Engineer: The target is a STAS/SEC14 domain-containing protein from Myxococcota, and the binder is an antibody Fv, numbered sequentially along each chain.

Target: MQHLSQNCFPVGLGEPREIDLPSPTSRMQPPEDPRFRIEHEHGYVEVRELAPGVFVTRYYGTAPVSVVDPITEHFDQRIGEGHRICMGIDATDLAFFEAEFRRRWTDWMRNNKAQLDDVHLLFSSRLVMMGAALVNATIGPKIKSFAVRDEFEAAMQAAIDSRSGA

Starting design: VH: QVQLVQSGAEVKKPGASVKLSCKASGFIIGNSIISWVRQAPGQGLEWMGEILALVELTNYAQKFQGRVTITADTSTSTAYMELSSLRSEDTAVYYCARFPTLFMLGVPDNENDNEYSWGQGTLVTVSS VL: DIQMTQSPSSLSASVGDKVTITCHASQGISKNLAWYQQKPGKAPKPLIYAVSNLQSGVPSRFSGGGSGADYTLTISSLQPEDFATYYCQQMYGLQITFGQGTKVEIK

The predicted pose of the binder on its target:
Amino acid sequence: MQHLSQNCFPVGLGEPREIDLPSPTSRMQPPEDPRFRIEHEHGYVEVRELAPGVFVTRYYGTAPVSVVDPITEHFDQRIGEGHRICMGIDATDLAFFEAEFRRRWTDWMRNNKAQLDDVHLLFSSRLVMMGAALVNATIGPKIKSFAVRDEFEAAMQAAIDSRSGA
Amino acid sequence: QVQLVQSGAEVKKPGASVKLSCKASGFIIGNSIISWVRQAPGQGLEWMGEILALVELTNYAQKFQGRVTITADTSTSTAYMELSSLRSEDTAVYYCARFPTLFMLGVPDNENDNEYSWGQGTLVTVSS
Amino acid sequence: DIQMTQSPSSLSASVGDKVTITCHASQGISKNLAWYQQKPGKAPKPLIYAVSNLQSGVPSRFSGGGSGADYTLTISSLQPEDFATYYCQQMYGLQITFGQGTKVEIK
């Protein structure tokens, strides 16, 4: 159950710079049914609901702050319907994220901590590992990080099973 | 203005431990990642591990896991590296270094964190 | 671990020559690459971070480029003070790794 130019990322400035990303391989084609994709100049995030309140977000390229509110609006709807949120984050193709992206997610998680199960994070980079540690220092040990895909997928399957009996 | 000043040379016997210090000035050590890198005579650079002092996160090279301990004391602006069970092949110059963290932390009061800084190195000789 | 392989391992050049050193990563590293210069008995001197950004005080004859898994350091006109060993470094993976070094010697 989890496919040149100067200046990489300016830290804390929010201004995009040219980065070395794998190019999207195709014109945007939305995934079938239960997922949506937020595309931007330097990548995309795909959001899929696997069971009521159990989401996976998959990042490709960069993670700008602009993707946060569209995702949290979906989470807020499920919370309003009485569901708890469990979020899996597949960051194995995430090269970089804006500082404001991390801060906005931290604020949302803090404000919704009572309605939030553990967050499961699949990472492959030093940047993502350190970002998760910073969030946990701010809001308590909420993010459970995985370096191995099979372990991440097992954690997500357990979350699905607890909600849906799938 | 940013400086990393390391402790002096050491001579050790096999089986002993060594603890090296790295004093920082010109920046806030808690907002930085401090790495330790060694270089054996005539050899290349070998990363040993690092600490993000703000959250006490350490990350060690697999080769040194179980023998290396990296710590930091933010009140004295000093990082430490301890290597245990020394062998003759641990004879090397040991460097501390600050690597950039700015875009991950988003901390505006460390505008110079894009620059790397290296200490002067500490020779550790392990001989019978 | 992401292996970093530099080419060549050594080279001989004259003052005024253009020198290019390459660094190949065993996987893509998304421009998380730095270059260092080291002279005997000295700490490594940072030259370039994030592929192409010169460290403060580094002469403009140094430049970097590349993307994905393949990166270059170029010295446009070699000067006497440029005879040294050069290292690339990746910071993308969980384990930071260096290339084996390229020694630039006077011809």

Where does it sit?

Analyst: Mainly on a largely hydrophobic target helix running from Arg126 to Ala137, with further contacts at Arg102, Arg103 and Asp20. Every structure and effect here is a computed prediction, plausible but unverified.

Engineer: Is heavy-chain V55A with light-chain M91D bad news for binding?

Analyst: No, predicted binding rises. Light-chain Asp91 forms a salt bridge with target Arg126, which methionine only grazes. Heavy-chain Ala55 trades valine's contact with target Ala137 for Ala133 and Leu134, and its neighbours gain helix contacts. Either substitution could be responsible. This variant becomes the template.

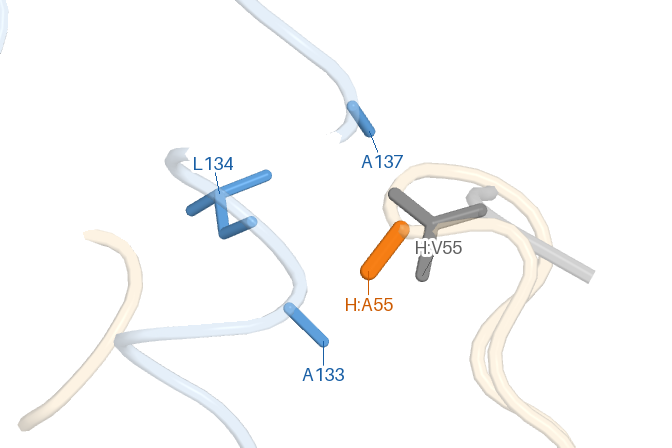
Heavy-chain V55A near target Ala133, Leu134 and Ala137, with the old side chain gray, the new orange and target residues blue. Throughout, dashed lines are the polar contacts of just the one model drawn; the text counts only contacts that most of the models share.

Engineer: Does heavy-chain L52F/N114Y with light-chain Y92F reduce affinity?

Analyst: No, it raises predicted affinity. Heavy-chain Phe52 reaches target Met130, which leucine does not, and aromatic rings pack well against methionine. Heavy-chain 114 has no steady contact either way, while light-chain Phe92 keeps tyrosine's packing on target Ser125 and backbone hydrogen bond to Arg126. All three enter the template.

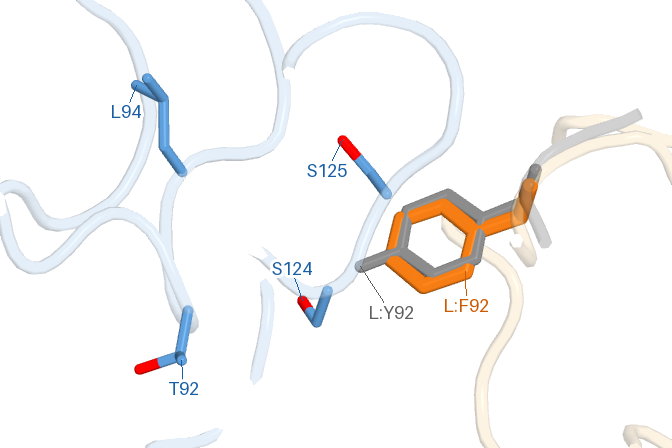
Light-chain Y92F near target Ser124 and Ser125.

Engineer: Would heavy-chain L57T/T101R with light-chain F92Y be an upgrade?

Analyst: No, a large predicted downgrade. Heavy-chain Thr57 keeps target Met130 but loses Ala133, and heavy-chain Arg101 gives up threonine's faint contacts with Arg126 and Met130. Light-chain Tyr92 adds a hydrogen bond to target Ser124, apparently too little to compensate.

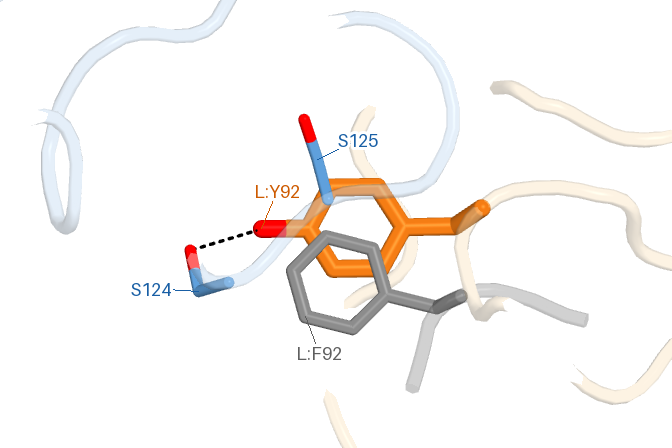
Light-chain F92Y beside target Ser124 and Ser125.

Engineer: Is heavy-chain L105V with light-chain F92S bad news?

Analyst: Yes, modelled binding suffers. Heavy-chain Leu105 nestles against target Phe97, Leu127 and Met130. The shorter valine loses all three, and its backbone hydrogen bond moves from Arg102 to Arg103. Light-chain Ser92 only brushes target Ser125 and Arg126, so both substitutions shed packing.

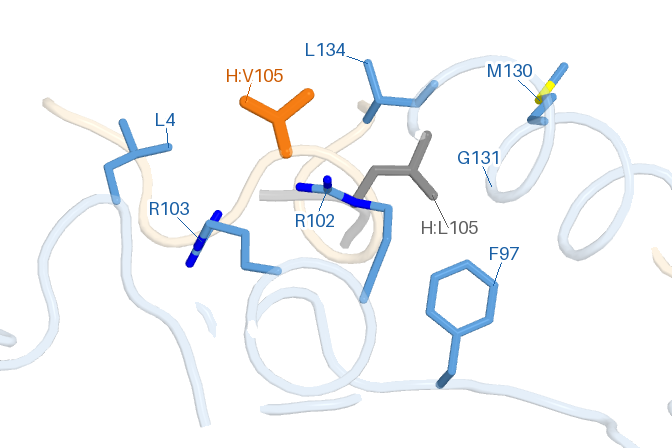
Heavy-chain L105V among target Phe97, Arg102, Arg103 and Met130.

Engineer: Does heavy-chain F52W/A55Y with light-chain S30K reduce affinity?

Analyst: Yes, predicted affinity falls sharply. Heavy-chain Trp52 adds target Leu134, but Tyr55 loses Ala133, and neighbouring Leu54 and Leu57 each lose a helix contact, suggesting crowding. Light-chain Lys30 exchanges serine's hydrogen bond to the target Asp20 backbone for a salt bridge with target Asp93.

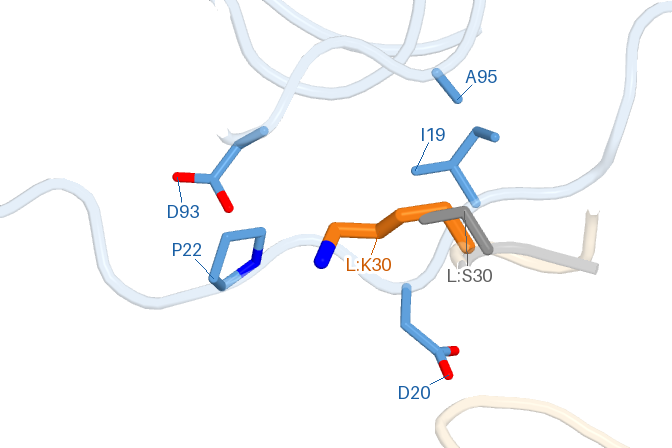
Light-chain S30K near target Asp20, Asp93 and Ala95.

Engineer: Suppose someone swaps in heavy-chain F52L/V107H. An upgrade?

Analyst: No, a computed downgrade. Heavy-chain Leu52 lets go of target Met130, and the binder's Leu105 slips off Leu127 and Met130. Heavy-chain 107 merely skims the target either way. That supports phenylalanine at 52 without isolating it.

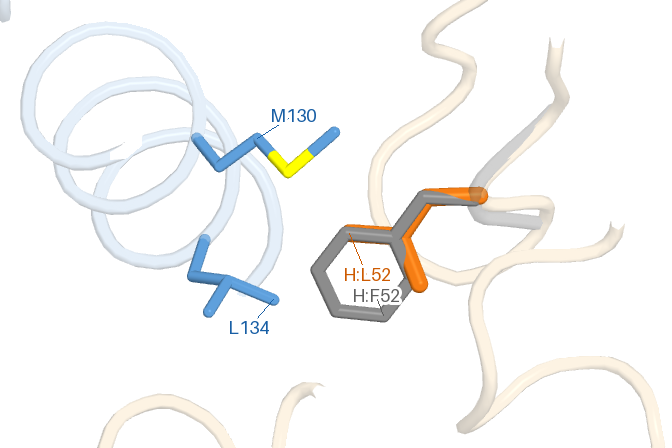
Heavy-chain F52L beside target Met130 and Leu134.

Engineer: Is heavy-chain A55L with light-chain K31N/D91E bad news?

Analyst: Yes, binding is expected to suffer. Heavy-chain Leu55 still meets target Ala133 and Leu134, but its neighbours lose helix contacts, again suggesting excess bulk. Light-chain Glu91 preserves the salt bridge to target Arg126, while light-chain Asn31 loses lysine's faint contact with Glu18 and Asp20.

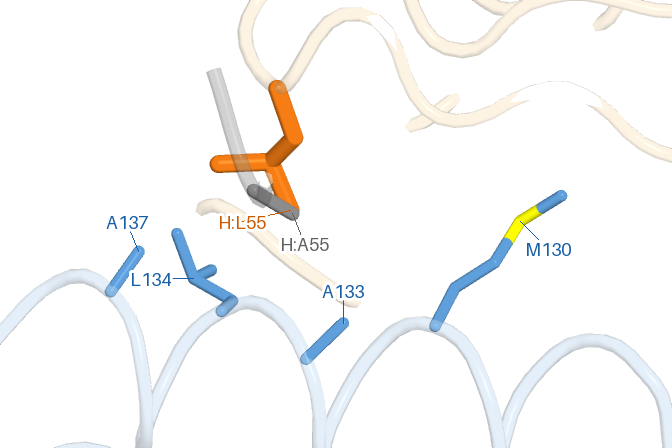
Heavy-chain A55L against target Ala133 and Leu134.

Engineer: Does heavy-chain Y114E with light-chain G93S reduce affinity?

Analyst: No, predicted affinity is about the same. Heavy-chain 114 stays clear of the target, and light-chain Ser93 grazes target Arg126 as glycine does. The template stands.

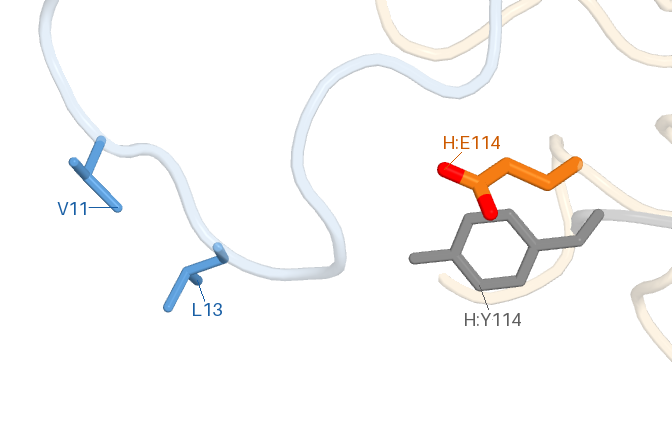
Heavy-chain Y114E with target Val11 and Leu13.

Engineer: Would heavy-chain T101R/L105F with light-chain Y49S be an upgrade?

Analyst: No, a modelled downgrade. Heavy-chain Phe105 only skims target Phe97 and Ala99, losing leucine's packing and backbone hydrogen bond, perhaps because the ring fits poorly. Neither heavy-chain Arg101 nor light-chain Ser49 finds a steady partner.

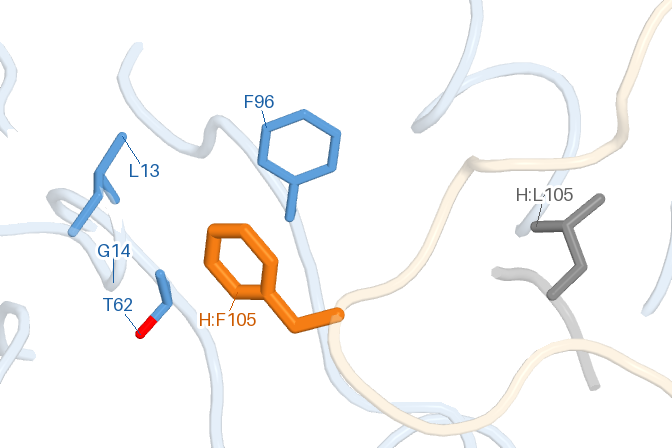
Heavy-chain L105F with target Leu13 and Phe96, the old binder overlaid on the new pose.

Engineer: Is heavy-chain L54G with light-chain G93Y/I96P bad news?

Analyst: Yes, predicted binding drops. Glycine leaves heavy-chain 54 without a side chain to cover target Leu134, the clearest loss. Light-chain Tyr93 makes only glancing contacts, and light-chain Pro96 rests on target Arg126 as isoleucine does.

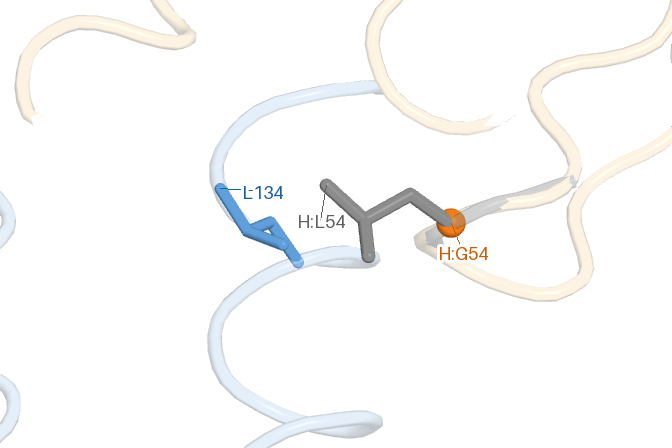
Heavy-chain L54G beside target Leu134.

Engineer: Does heavy-chain I33G/F52I with light-chain N53K reduce affinity?

Analyst: Yes, it lowers computed affinity. Heavy-chain Gly33 loses target Met130, although the binder's Ile52 still reaches it. Light-chain Lys53 comes near target Glu15 without a salt bridge. Thinner cover on Met130 may outweigh the contacts gained elsewhere.

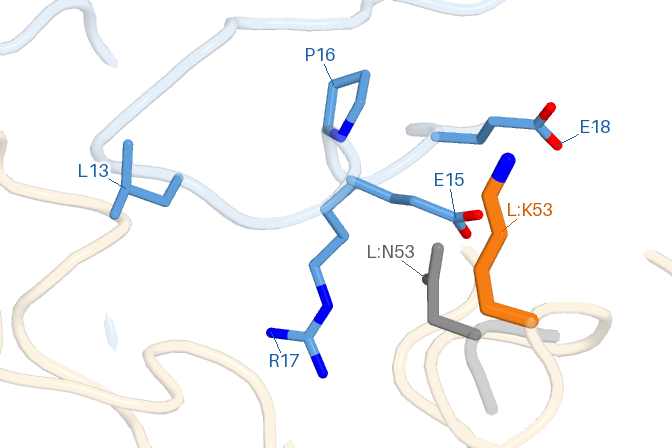
Light-chain N53K near target Glu15.

Engineer: Would heavy-chain G106F with light-chain Y49L/G93P be an upgrade?

Analyst: No, a steep predicted downgrade. Heavy-chain Phe106 packs against target Cys8, Phe9, Pro10 and Phe96, but loses glycine's backbone hydrogen bond to Arg103. The pose shifts, and heavy-chain Leu54 and Ala55 leave target Leu134. Light-chain Leu49 and Pro93 add little contact. The new packing may come at the helix's expense.

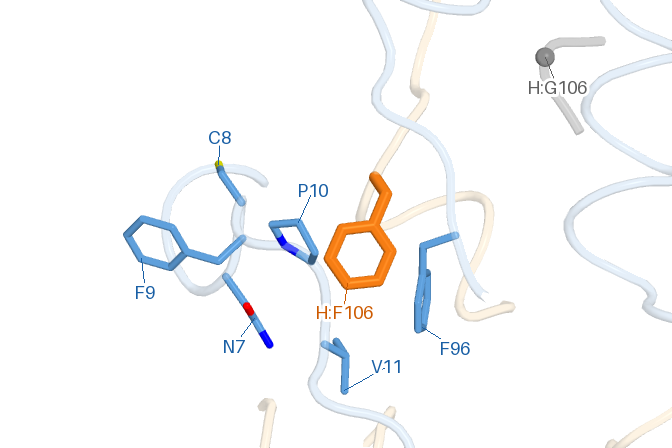
Heavy-chain G106F with target Cys8, Phe9, Pro10 and Phe96, the old binder overlaid on the new pose.

Engineer: Is heavy-chain I33R with light-chain F92H bad news?

Analyst: Yes, modelled binding suffers badly. Heavy-chain Arg33 still touches target Met130 but brings a positive charge close to Arg126. Light-chain His92 keeps phenylalanine's contacts, so repulsion is the likelier cause.

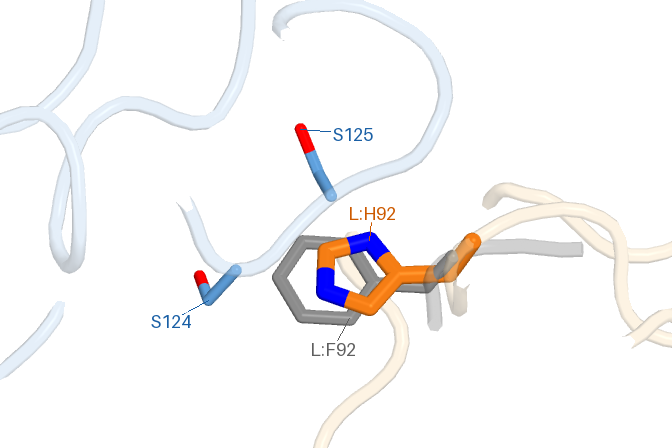
Light-chain F92H beside target Ser124 and Ser125.

Engineer: Does heavy-chain L105W/Y114T reduce affinity?

Analyst: Yes, predicted affinity declines. Heavy-chain Trp105 merely brushes target Phe97 and Ala99, giving up leucine's hold on Leu127 and Met130. Heavy-chain 114 again makes no steady contact, which points to the bulky tryptophan.

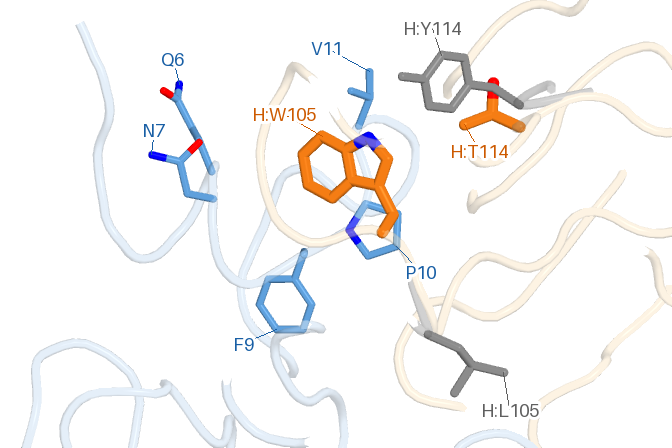
Heavy-chain L105W/Y114T with target Phe9, Pro10 and Val11, the old binder overlaid on the new pose.

Engineer: Would heavy-chain F103L/Y114D with light-chain Y49D be an upgrade?

Analyst: No, more of a wash in the prediction. Heavy-chain Leu103 loses phenylalanine's contact with target Pro10, while light-chain Leu94 picks up Ser124 and Ser125. Neither new aspartate engages the target. The Pro10 contact seems dispensable, but the template stays.

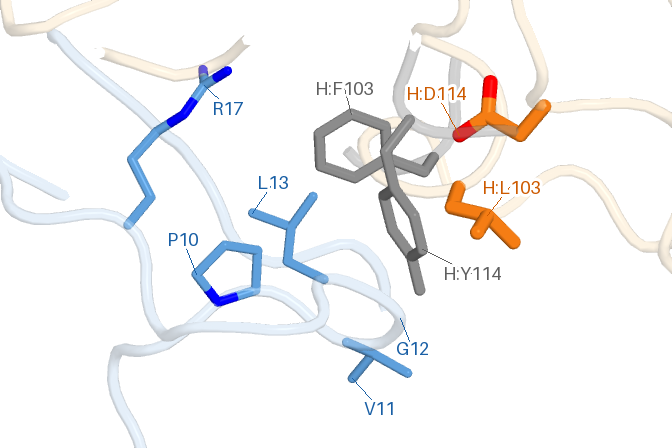
Heavy-chain F103L/Y114D with target Pro10, Val11 and Leu13.

Engineer: Is heavy-chain L105Y with light-chain A50K/L94A bad news?

Analyst: Yes, expected binding weakens. Heavy-chain Tyr105 retains only faint contacts in place of leucine's packing. Light-chain Ala94 keeps target Met129 but is too short for Phe123 and Arg126, and light-chain Lys50 just grazes target Phe96.

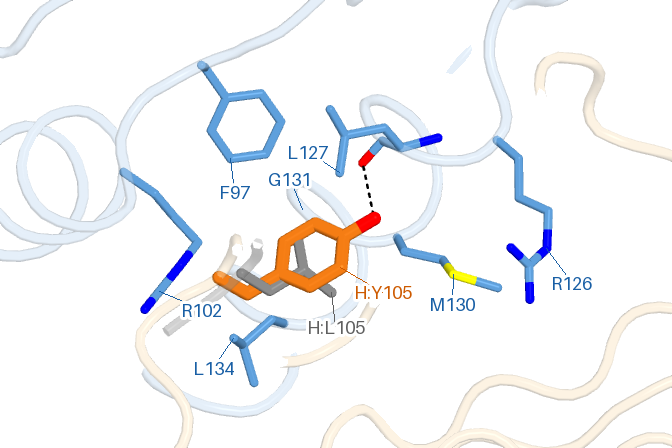
Heavy-chain L105Y among target Phe97, Arg102, Leu127 and Met130.

Engineer: Which design comes out best?

Analyst: The template carrying heavy-chain L52F/V55A/N114Y and light-chain M91D/Y92F. It is predicted to bind far better than the start, with moderate confidence in the interface.

Final design: VH: QVQLVQSGAEVKKPGASVKLSCKASGFIIGNSIISWVRQAPGQGLEWMGEIFALAELTNYAQKFQGRVTITADTSTSTAYMELSSLRSEDTAVYYCARFPTLFMLGVPDNENDYEYSWGQGTLVTVSS VL: DIQMTQSPSSLSASVGDKVTITCHASQGISKNLAWYQQKPGKAPKPLIYAVSNLQSGVPSRFSGGGSGADYTLTISSLQPEDFATYYCQQDFGLQITFGQGTKVEIK

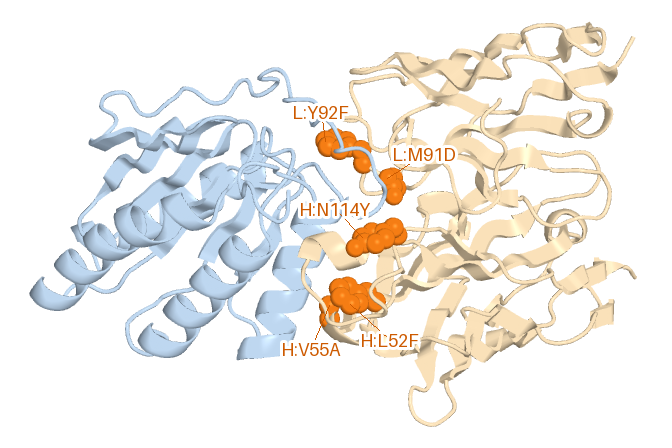
The whole final complex, with the target pale blue, the binder pale orange and side chains that differ from the start as orange spheres.

Engineer: So what does this target want from a binder?

Analyst: The predictions favor hydrophobic cover on its helix: heavy-chain Ile33, Phe52 and Leu57 around target Met130, with Leu54 and a small Ala55 at target Leu134. Heavy-chain 105 prefers leucine to valine or aromatics, and Gly106 supplies a backbone hydrogen bond. Target Arg126 suits acidic partners, heavy-chain Glu50 and light-chain Asp91, with light-chain Phe92 and Leu94 packing alongside.

The predictions disfavor positive charge near target Arg126, bulk at heavy-chain 55, 105 or 106, and glycine at heavy-chain 33 or 54. Because the substitutions come in groups, each preference remains an inference.